Biochemist: The target is a Lactobacillus DeoR-like transcriptional repressor C-terminal sensor domain-containing protein: MIEYVKHFIATHFFSKFHARLAFIYPSTITTDGLYMADVEQTQIKRIMLVNSNIVLALIDHTKFNNNNDFVKLCDLDYLDYVITDRPISDDTILQALKKNRVNIIYKKLGGIL

The starting antibody Fv, with heavy (HC) and light (LC) chains each numbered sequentially, is: VH: QVQLQESGPGLVKPSETLSLTCTVSGFSISDYDWHWVRQAPGKGLEWLGVIYENGKTDYNTPFTSRLTISVDTSKNQFSLKLSSVTAADTAVYYCARADVYAFDHWGQGTLVTVSS VL: EIVLTQSPDFQSVTPKEKVTITCRASQSVGLYLHWYQQKPDQSPKLLIKHATRLNSGIPSRFSGSGSGTDFTLTINSLEAEDAATYYCQQTKSSPLTFGQGTKLEIK

Predicted structure:
């Protein structure tokens, strides 16, 4: 994951001068937003969101619409990118991300889209 | 879609309590911070206070003795009570949602007039 | 209490022109500064959050810049519908405060 993220940054953001990036590892993404494990995580990540101009969520395919007692971090309109391991199969999530103009990037066998 | 709607009496007598309710639809009230803001006729915006997602409140200094903000999660509502009102409390009252500190949704506002 | 002072208080502007509105904070608010538009008889509408981030659904002719104490809202090509009062707001410290407002009119 760390090497993938470093490579993604180098290939997609190297030319973006002065970008401030926030990498969020949410416990789940739903049509209602991004959720974290607890209140402490949400407080820390909200400060990161204020201080960033590009927000990337890193999440695997098993974590979309995971209905646990997570704490809401923010709405989907804070996202610029979602980086995931497989194409999103849940149409409601896919449509919500597209409505919020989120760029969806997934790793196929042997590469990054 | 998130919608906020203020409700309550438009006319309140001096010395009585102004009571307003904001009804929230589209999202759980427990997921956000909820604010009250007012605007006297022809004037700017004045922040009154907040109830946080954890139920704690914070009030603007002039209102600490008169203002109560509360939440009813079963009705998806939060409320304002302002006691001992005077003509100076005449204003349009707005409820607002904060998402990562920014007030991204506002109610339509309701005019409350304090008059004998 | 953090005082926000906007400039100008009022501006009459020709359509298609660039408009700038400034907000100066009495002490640093970092990036905890937001911009709202309010048309007559309407509630405020969030334009810019965290000094520079365009809110979802807001036209790209709006932009924000600055950090700390000095902030600017820019409308790059003014449209007739942009006639409104504009407010900055800080959320760094309680009590939360708004600027006094800047009224824009079409020439």
């Amino acid at each position: 994951m760390i090497e993938y993220v470093k490579h993604f940054i180098a290939t997609h953001f190297f030319s973006k001068f002065h970008a401030r990036l926030a990498f969020i590892y949410p416990s789940t993404i739903t049509t209602d937003g991004l959720y974290m494990a607890d209140v402490e995580q949400t407080q820390i990540k909200r400060i990161m969101l204020v201080n960033s101009n590009i927000v990337l969520a890193l999440i695997d395919h098993t974590k979309f619409n995971n209905n646990n007692d997570f704490v809401k971090l923010c709405d989907l309109d804070y996202l610029d990118y979602v980086i995931t391991d497989r194409p999103i199969s849940d149409d409601t999530i896919l449509q919500a991300l597209k409505k919020n103009r989120v760029n969806i990037i997934y790793k196929k066998l042997g590469g990054i889209l | 879609q998130v919608q906020l709607q203020e409700s309550g009496p438009g006319l309140v007598k001096p010395s009585e309590t102004l009571s307003l309710t904001c009804t929230v639809s589209g999202f759980s009230i427990s997921d956000y911070d909820w604010h009250w803001v007012r605007q006297a006729p022809g004037k700017g915006l004045e922040w009154l206070g907040v109830i946080y997602e954890n139920g704690k409140t914070d009030y603007n200094t002039p209102f600490t003795s008169r203002l109560t903000i509360s939440v009813d999660t079963s009705k998806n509502q939060f409320s304002l009570k302002l006691s001992s009102v005077t003509a100076a409390d005449t204003a349009v009252y707005y409820c607002a949602r904060a998402d990562v500190y920014a007030f991204d949704h506002w109610g339509q506002g309701t005019l409350v007039t304090v008059s004998s | 209490e953090i005082v926000l002072t906007q400039s100008p208080d009022f501006q009459s502007v020709t359509p298609k022109e660039k408009v700038t509105i400034t907000c100066r904070a009495s002490q640093s608010v970092g990036l905890y500064l937001h911009w709202y538009q309010q048309k007559p008889d309407q509630s405020p509408k969030l334009l810019i959050k965290h000094a520079t981030r365009l809110n979802s659904g807001i036209p790209s002719r709006f932009s924000g810049s600055g950090s700390g104490t000095d902030f600017t809202l820019t409308i790059n090509s003014l449209e007739a519908e942009d006639a409104a009062t504009y407010y900055c707001q800080q959320t760094k410290s309680s009590p939360l405060t708004f600027g006094q407002g800047t009224k824009l009119e079409i020439k």

Structural biologist: All structures and binding outcomes here are predictions, untested by experiment.

Biochemist: HC Tyr32 hydrogen-bonds to target Lys72 and Asp75, while HC Val100 nestles against target Arg46, Leu49, Cys74 and Tyr78. Would HC Y32D/V100E mature affinity?

Structural biologist: No, predicted affinity erodes sharply, and no reliable binding geometry emerges. Adding acids near target Asp75 and a partly hydrophobic patch may be costly, but their effects can't be separated.

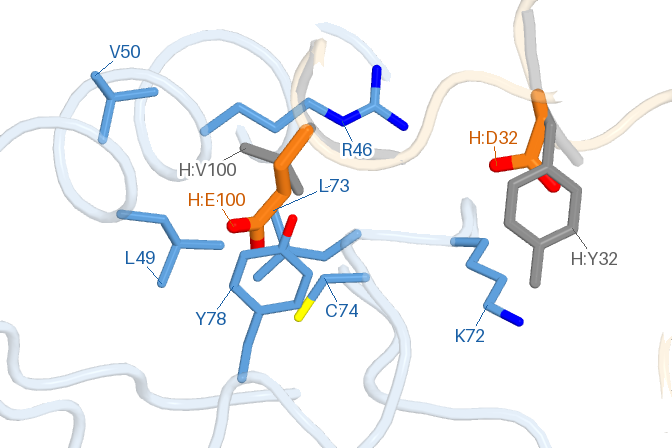
HC Y32D/V100E overlaid on the earlier pose, with old side chains gray, new ones orange and target residues, including Lys72 and Tyr78, blue. Throughout, dashed lines are the polar contacts of just the one model drawn; the text follows the consensus of the predictions, so the two can differ.

Biochemist: LC Tyr32 and His50 both touch target Val50, and the histidine also meets target Tyr78. Is LC Y32V/H50Y likely to hurt the interaction?

Structural biologist: Yes, it likely hurts badly. The antibody's placement becomes uncertain, perhaps because the pair no longer fits around target Val50.

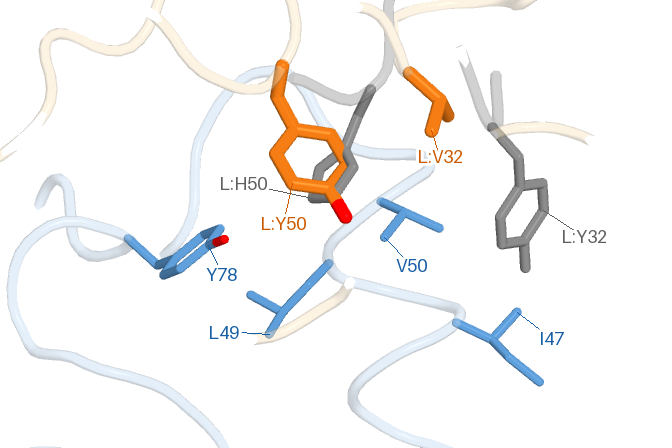
LC Y32V/H50Y with target Val50 and Tyr78.

Biochemist: LC Lys49, in the framework, salt-bridges to target Asp77 and leans on target Tyr78. Does LC K49V reduce affinity?

Structural biologist: Yes, computed affinity drops steeply. The new contacts are unresolved, but valine is short and uncharged, so it presumably forfeits the salt bridge.

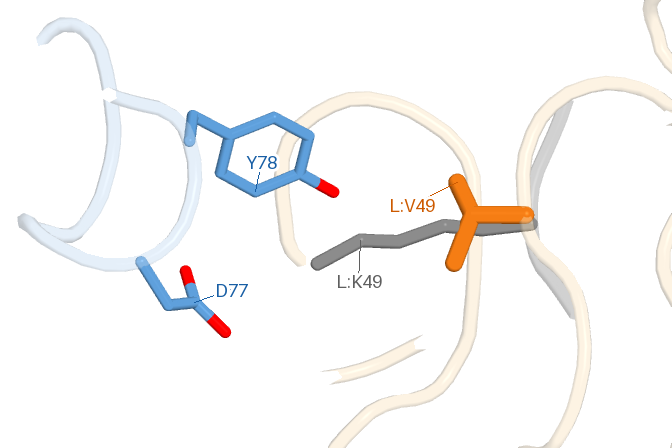
LC K49V overlaid on the earlier pose, with target Asp77 and Tyr78.

Biochemist: Would HC V100I, enlarging the CDR-H3 valine beside target Leu49, count as affinity maturation?

Structural biologist: No, modelled affinity erodes. Isoleucine keeps target Arg46, Cys74 and Tyr78 but loses Leu49, although LC His50 gains a hydrogen bond to that tyrosine. Even one extra carbon seems to disturb the fit.

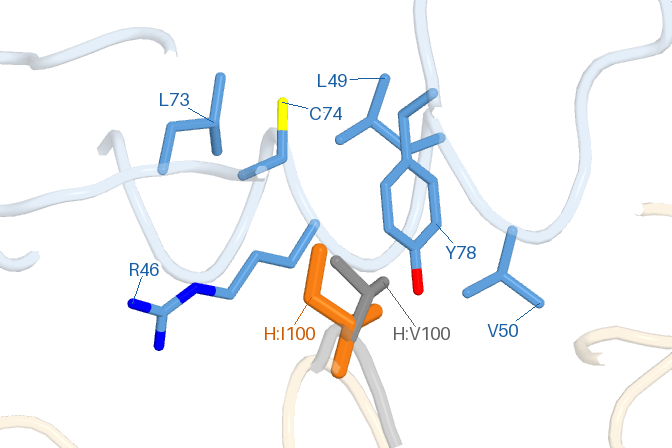
HC V100I with target Arg46, Leu49 and Tyr78.

Biochemist: Is binding likely to suffer from HC V100I plus LC K49H, which replaces target Asp77's salt-bridge partner?

Structural biologist: Yes, it should suffer severely, with no dependable pose. Isoleucine alone costs less, suggesting that the shorter, mostly neutral histidine cannot stand in for lysine.

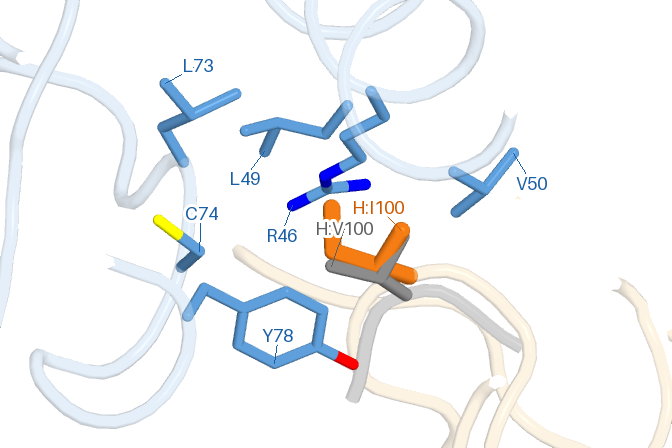
HC V100I with target Leu49, Cys74 and Tyr78.

Biochemist: Does LC Y32M, replacing the CDR-L1 ring against target Val50, lower affinity?

Structural biologist: Yes, it lowers predicted affinity. Methionine's contacts can't be assigned, but a flexible chain may cover that valine less well than a flat ring.

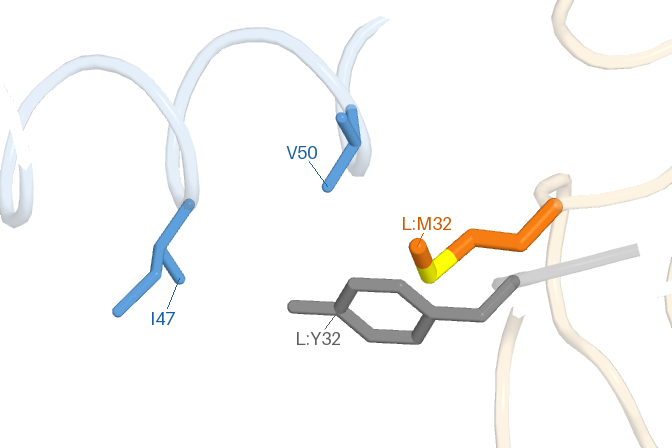
LC Y32M with target Ile47 and Val50.

Biochemist: HC Asp99 hydrogen-bonds to target Asp75's backbone and, through its own backbone, to target Tyr78, yet lies near the charges of target Asp75 and Asp77. LC His50 touches target Val50 and Tyr78. Would HC D99R with LC H50I mature affinity?

Structural biologist: No, expected affinity falls greatly, leaving no convincing arrangement. Arginine's charge looks suitable, so its bulk or the loss of the histidine may be responsible.

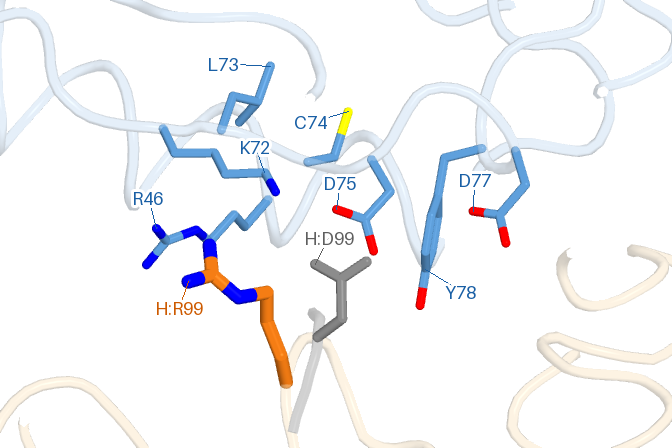
HC D99R with target Asp75, Asp77 and Tyr78.

Biochemist: LC Leu31 rests on target Val50 and Asn51, along the helix that HC Val100 touches. Is HC V100P with LC L31Q likely to hurt?

Structural biologist: Yes, the predicted damage is large. Without a trustworthy complex, contacts can't tell us which replacement matters.

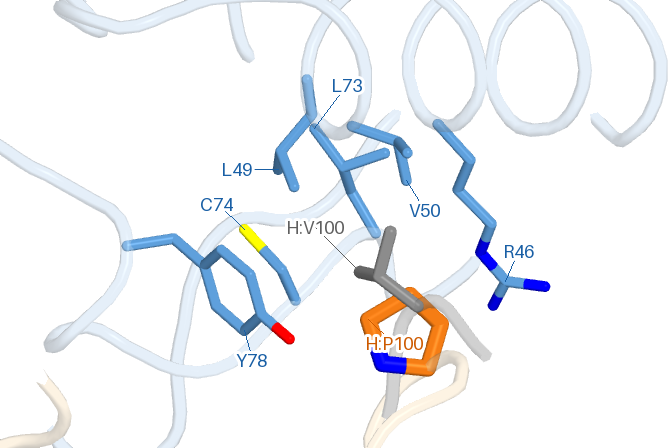
HC V100P with target Arg46, Leu49 and Val50.

Biochemist: HC Val100 and LC His50 both contact target Tyr78. Does HC V100W with LC H50F reduce affinity?

Structural biologist: Yes, modelled affinity plunges, and the binding mode is unclear. Tryptophan plausibly crowds a site that disfavors even isoleucine, though phenylalanine may contribute.

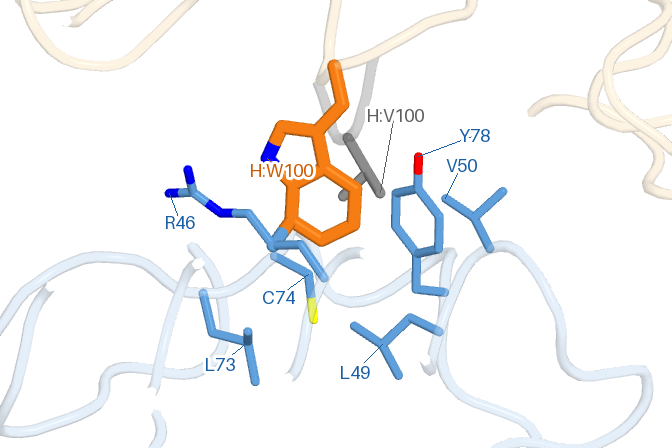
HC V100W with target Leu49, Cys74 and Tyr78.

Biochemist: Would HC V100P alone, at that same contact, be affinity-maturing?

Structural biologist: No, computed affinity erodes heavily even with LC Leu31 intact. No pose is reliable; proline may distort CDR-H3 by restricting its backbone. The starting sequence is still the working design.

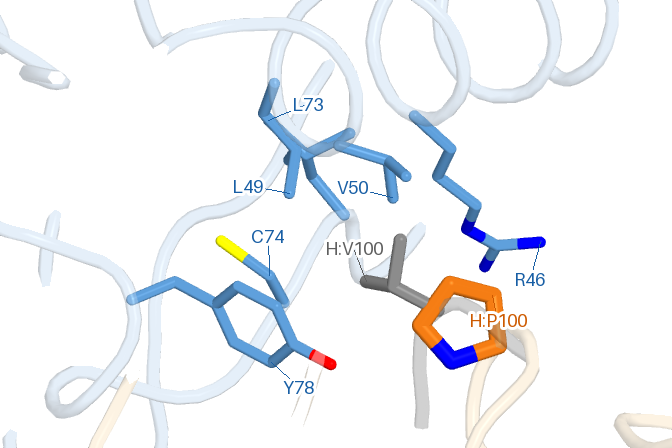
HC V100P with target Arg46, Cys74 and Tyr78.

Biochemist: HC Asn54 in CDR-H2 has no persistent target contact, and HC Asp99 faces target Asp75 and Asp77. Is HC N54F/D99N likely to harm binding?

Structural biologist: No, it should actually help, and both replacements enter the working design. HC Phe54 reaches target Val39, while HC Asn99 hydrogen-bonds to target Asp75 and lies against Tyr78, keeping its backbone bond there. HC Val100 loses target Cys74, and LC Ser56 loses target Asp77. The gain could reflect added hydrophobic contact, relieved repulsion or both.

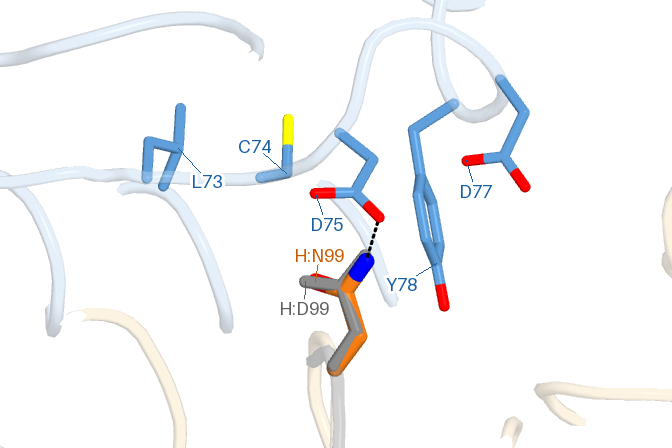
HC D99N with target Asp75, Asp77 and Tyr78.

Biochemist: LC Arg53 in CDR-L2 now hydrogen-bonds to target Tyr78's backbone and pairs with target Asp80. LC Leu31 covers target Val50 and Asn51. Does LC L31T/R53K reduce affinity?

Structural biologist: Yes, predicted affinity falls below the working design's. Both new residues hydrogen-bond to the target's backbone, threonine at Val50 and lysine at Leu49 and Ser52. Those bonds apparently don't repay the lost packing and salt bridge.

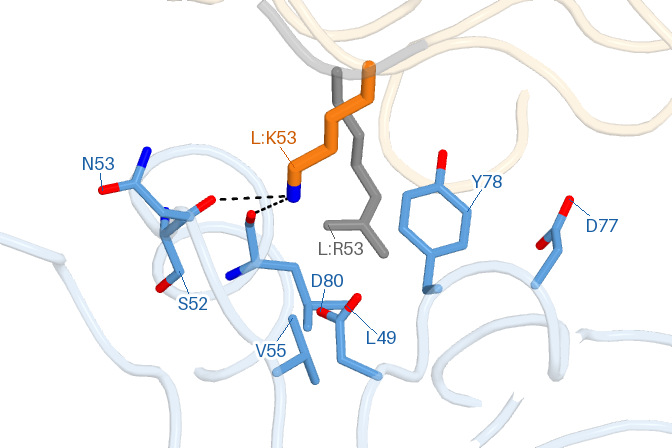
LC R53K with target Leu49, Ser52, Tyr78 and Asp80.

Biochemist: HC Trp34 in CDR-H1 makes no lasting contact with the target. Would HC W34L mature affinity?

Structural biologist: Yes, modelled affinity improves, so the working design takes it. Leucine has no lasting contact either, but HC Asn99 trades a hydrogen bond to target Asp75 for one to Asp77, which the like-charged HC Asp104 also approaches. The effect is probably indirect, perhaps through loop repositioning.

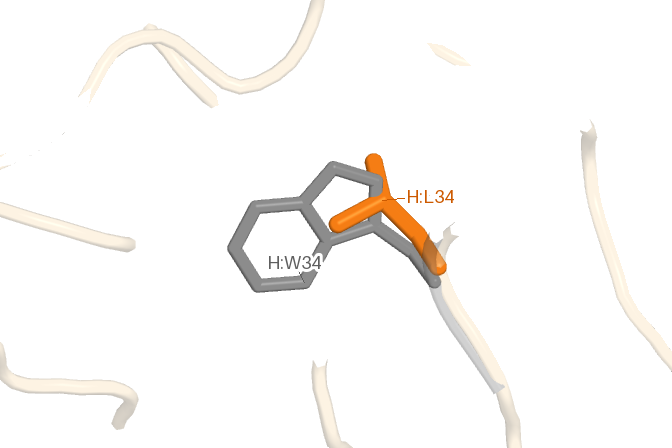
HC W34L, with no target residue close enough to draw.

Biochemist: In CDR-H3, HC Tyr101 lies against target Arg46 and Val50, while HC Phe103 has no stable target contact. Is HC Y101D/F103M likely to hurt?

Structural biologist: No, it is expected to help, and both join the working design. HC Asp101 only grazes target Tyr78, and HC Met103 stays off the interface. Hydrogen bonds appear from HC Asp31 to target Tyr35 and from LC His50 to target Tyr78, and HC Asp104 no longer sits near target Asp77. Some packing on target Leu49 and Lys72 is lost. The interface may settle more favorably, but the replacements' own contacts don't explain this round.

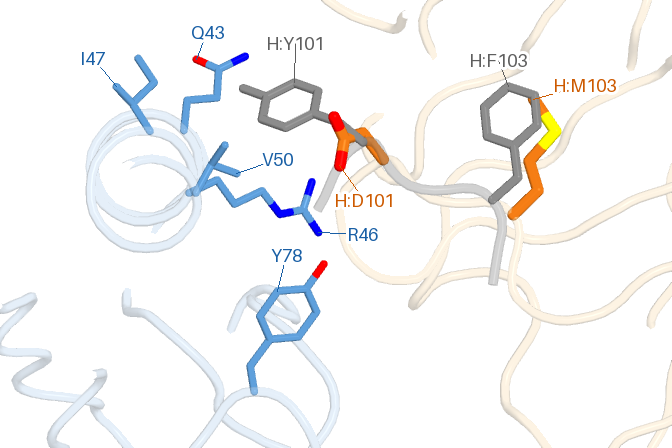
HC Y101D/F103M with target Arg46, Val50 and Tyr78.

Biochemist: HC Asp104 remains near the like-charged target Asp75, and LC Tyr32 still touches target Val50. Does HC D104K with LC Y32E reduce affinity?

Structural biologist: Yes, computed affinity drops greatly, although the lysine salt-bridges to target Asp77 and the glutamate still reaches target Val50. HC Asp31 loses target Tyr35 and Lys72. A charge against valine is a plausible cause, since the other LC Tyr32 variants also fare poorly, but this round doesn't isolate it.

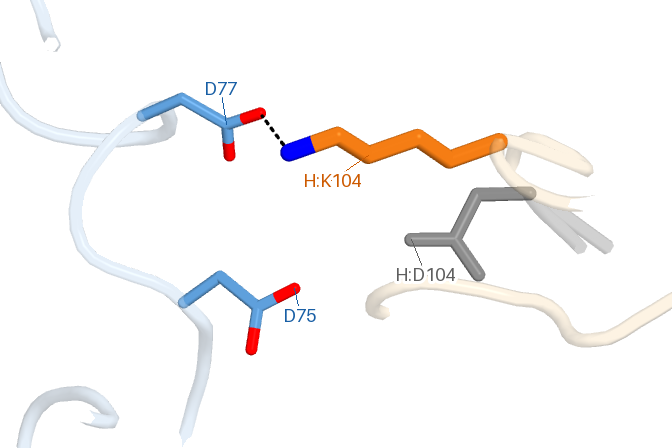
HC D104K with target Asp75 and Asp77.

Biochemist: Which design comes out best overall?

Structural biologist: The one carrying HC W34L/N54F/D99N/Y101D/F103M and the original LC. It has a confidently modelled interface and is predicted to bind far better than the start: VH: QVQLQESGPGLVKPSETLSLTCTVSGFSISDYDLHWVRQAPGKGLEWLGVIYEFGKTDYNTPFTSRLTISVDTSKNQFSLKLSSVTAADTAVYYCARANVDAMDHWGQGTLVTVSS VL: EIVLTQSPDFQSVTPKEKVTITCRASQSVGLYLHWYQQKPDQSPKLLIKHATRLNSGIPSRFSGSGSGTDFTLTINSLEAEDAATYYCQQTKSSPLTFGQGTKLEIK

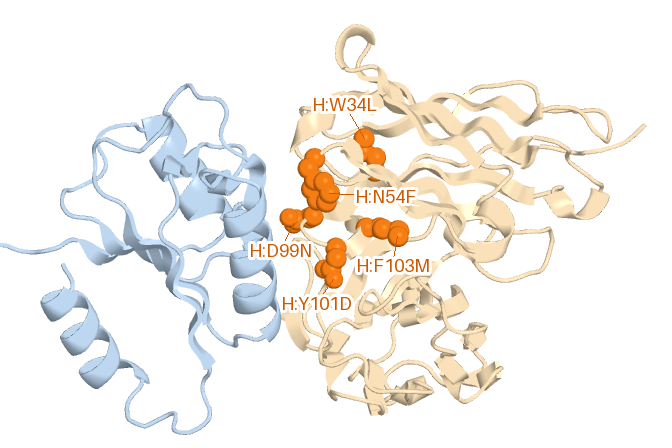
The whole final complex, target pale blue and binder pale orange, with side chains that differ from the start as orange spheres.

Biochemist: What does this target want from a binder?

Structural biologist: The predictions favor a compact valine at HC 100 against target Arg46, Cys74 and Tyr78, a lysine at LC 49 for target Asp77, and a tyrosine ring at LC 32 on target Val50. Single replacements support each, as well as leucine over tryptophan at HC 34, away from the contacts.

On paired evidence only, they favor neutral, polar asparagine at HC 99 beside the target's acids, hydrophobic phenylalanine at HC 54 on target Val39, HC Asp101 with Met103, and keeping LC Leu31, His50 and Arg53 and HC Tyr32. Salt bridges from HC Glu53 to target Arg46 and HC Arg97 to target Asp75 persist but are untested.

They argue against extra bulk or proline at HC 100, removing the charge at LC 49, and giving up the ring at LC 32. Nor does a new hydrogen bond or salt bridge ensure better predicted binding when existing contacts are lost along the way.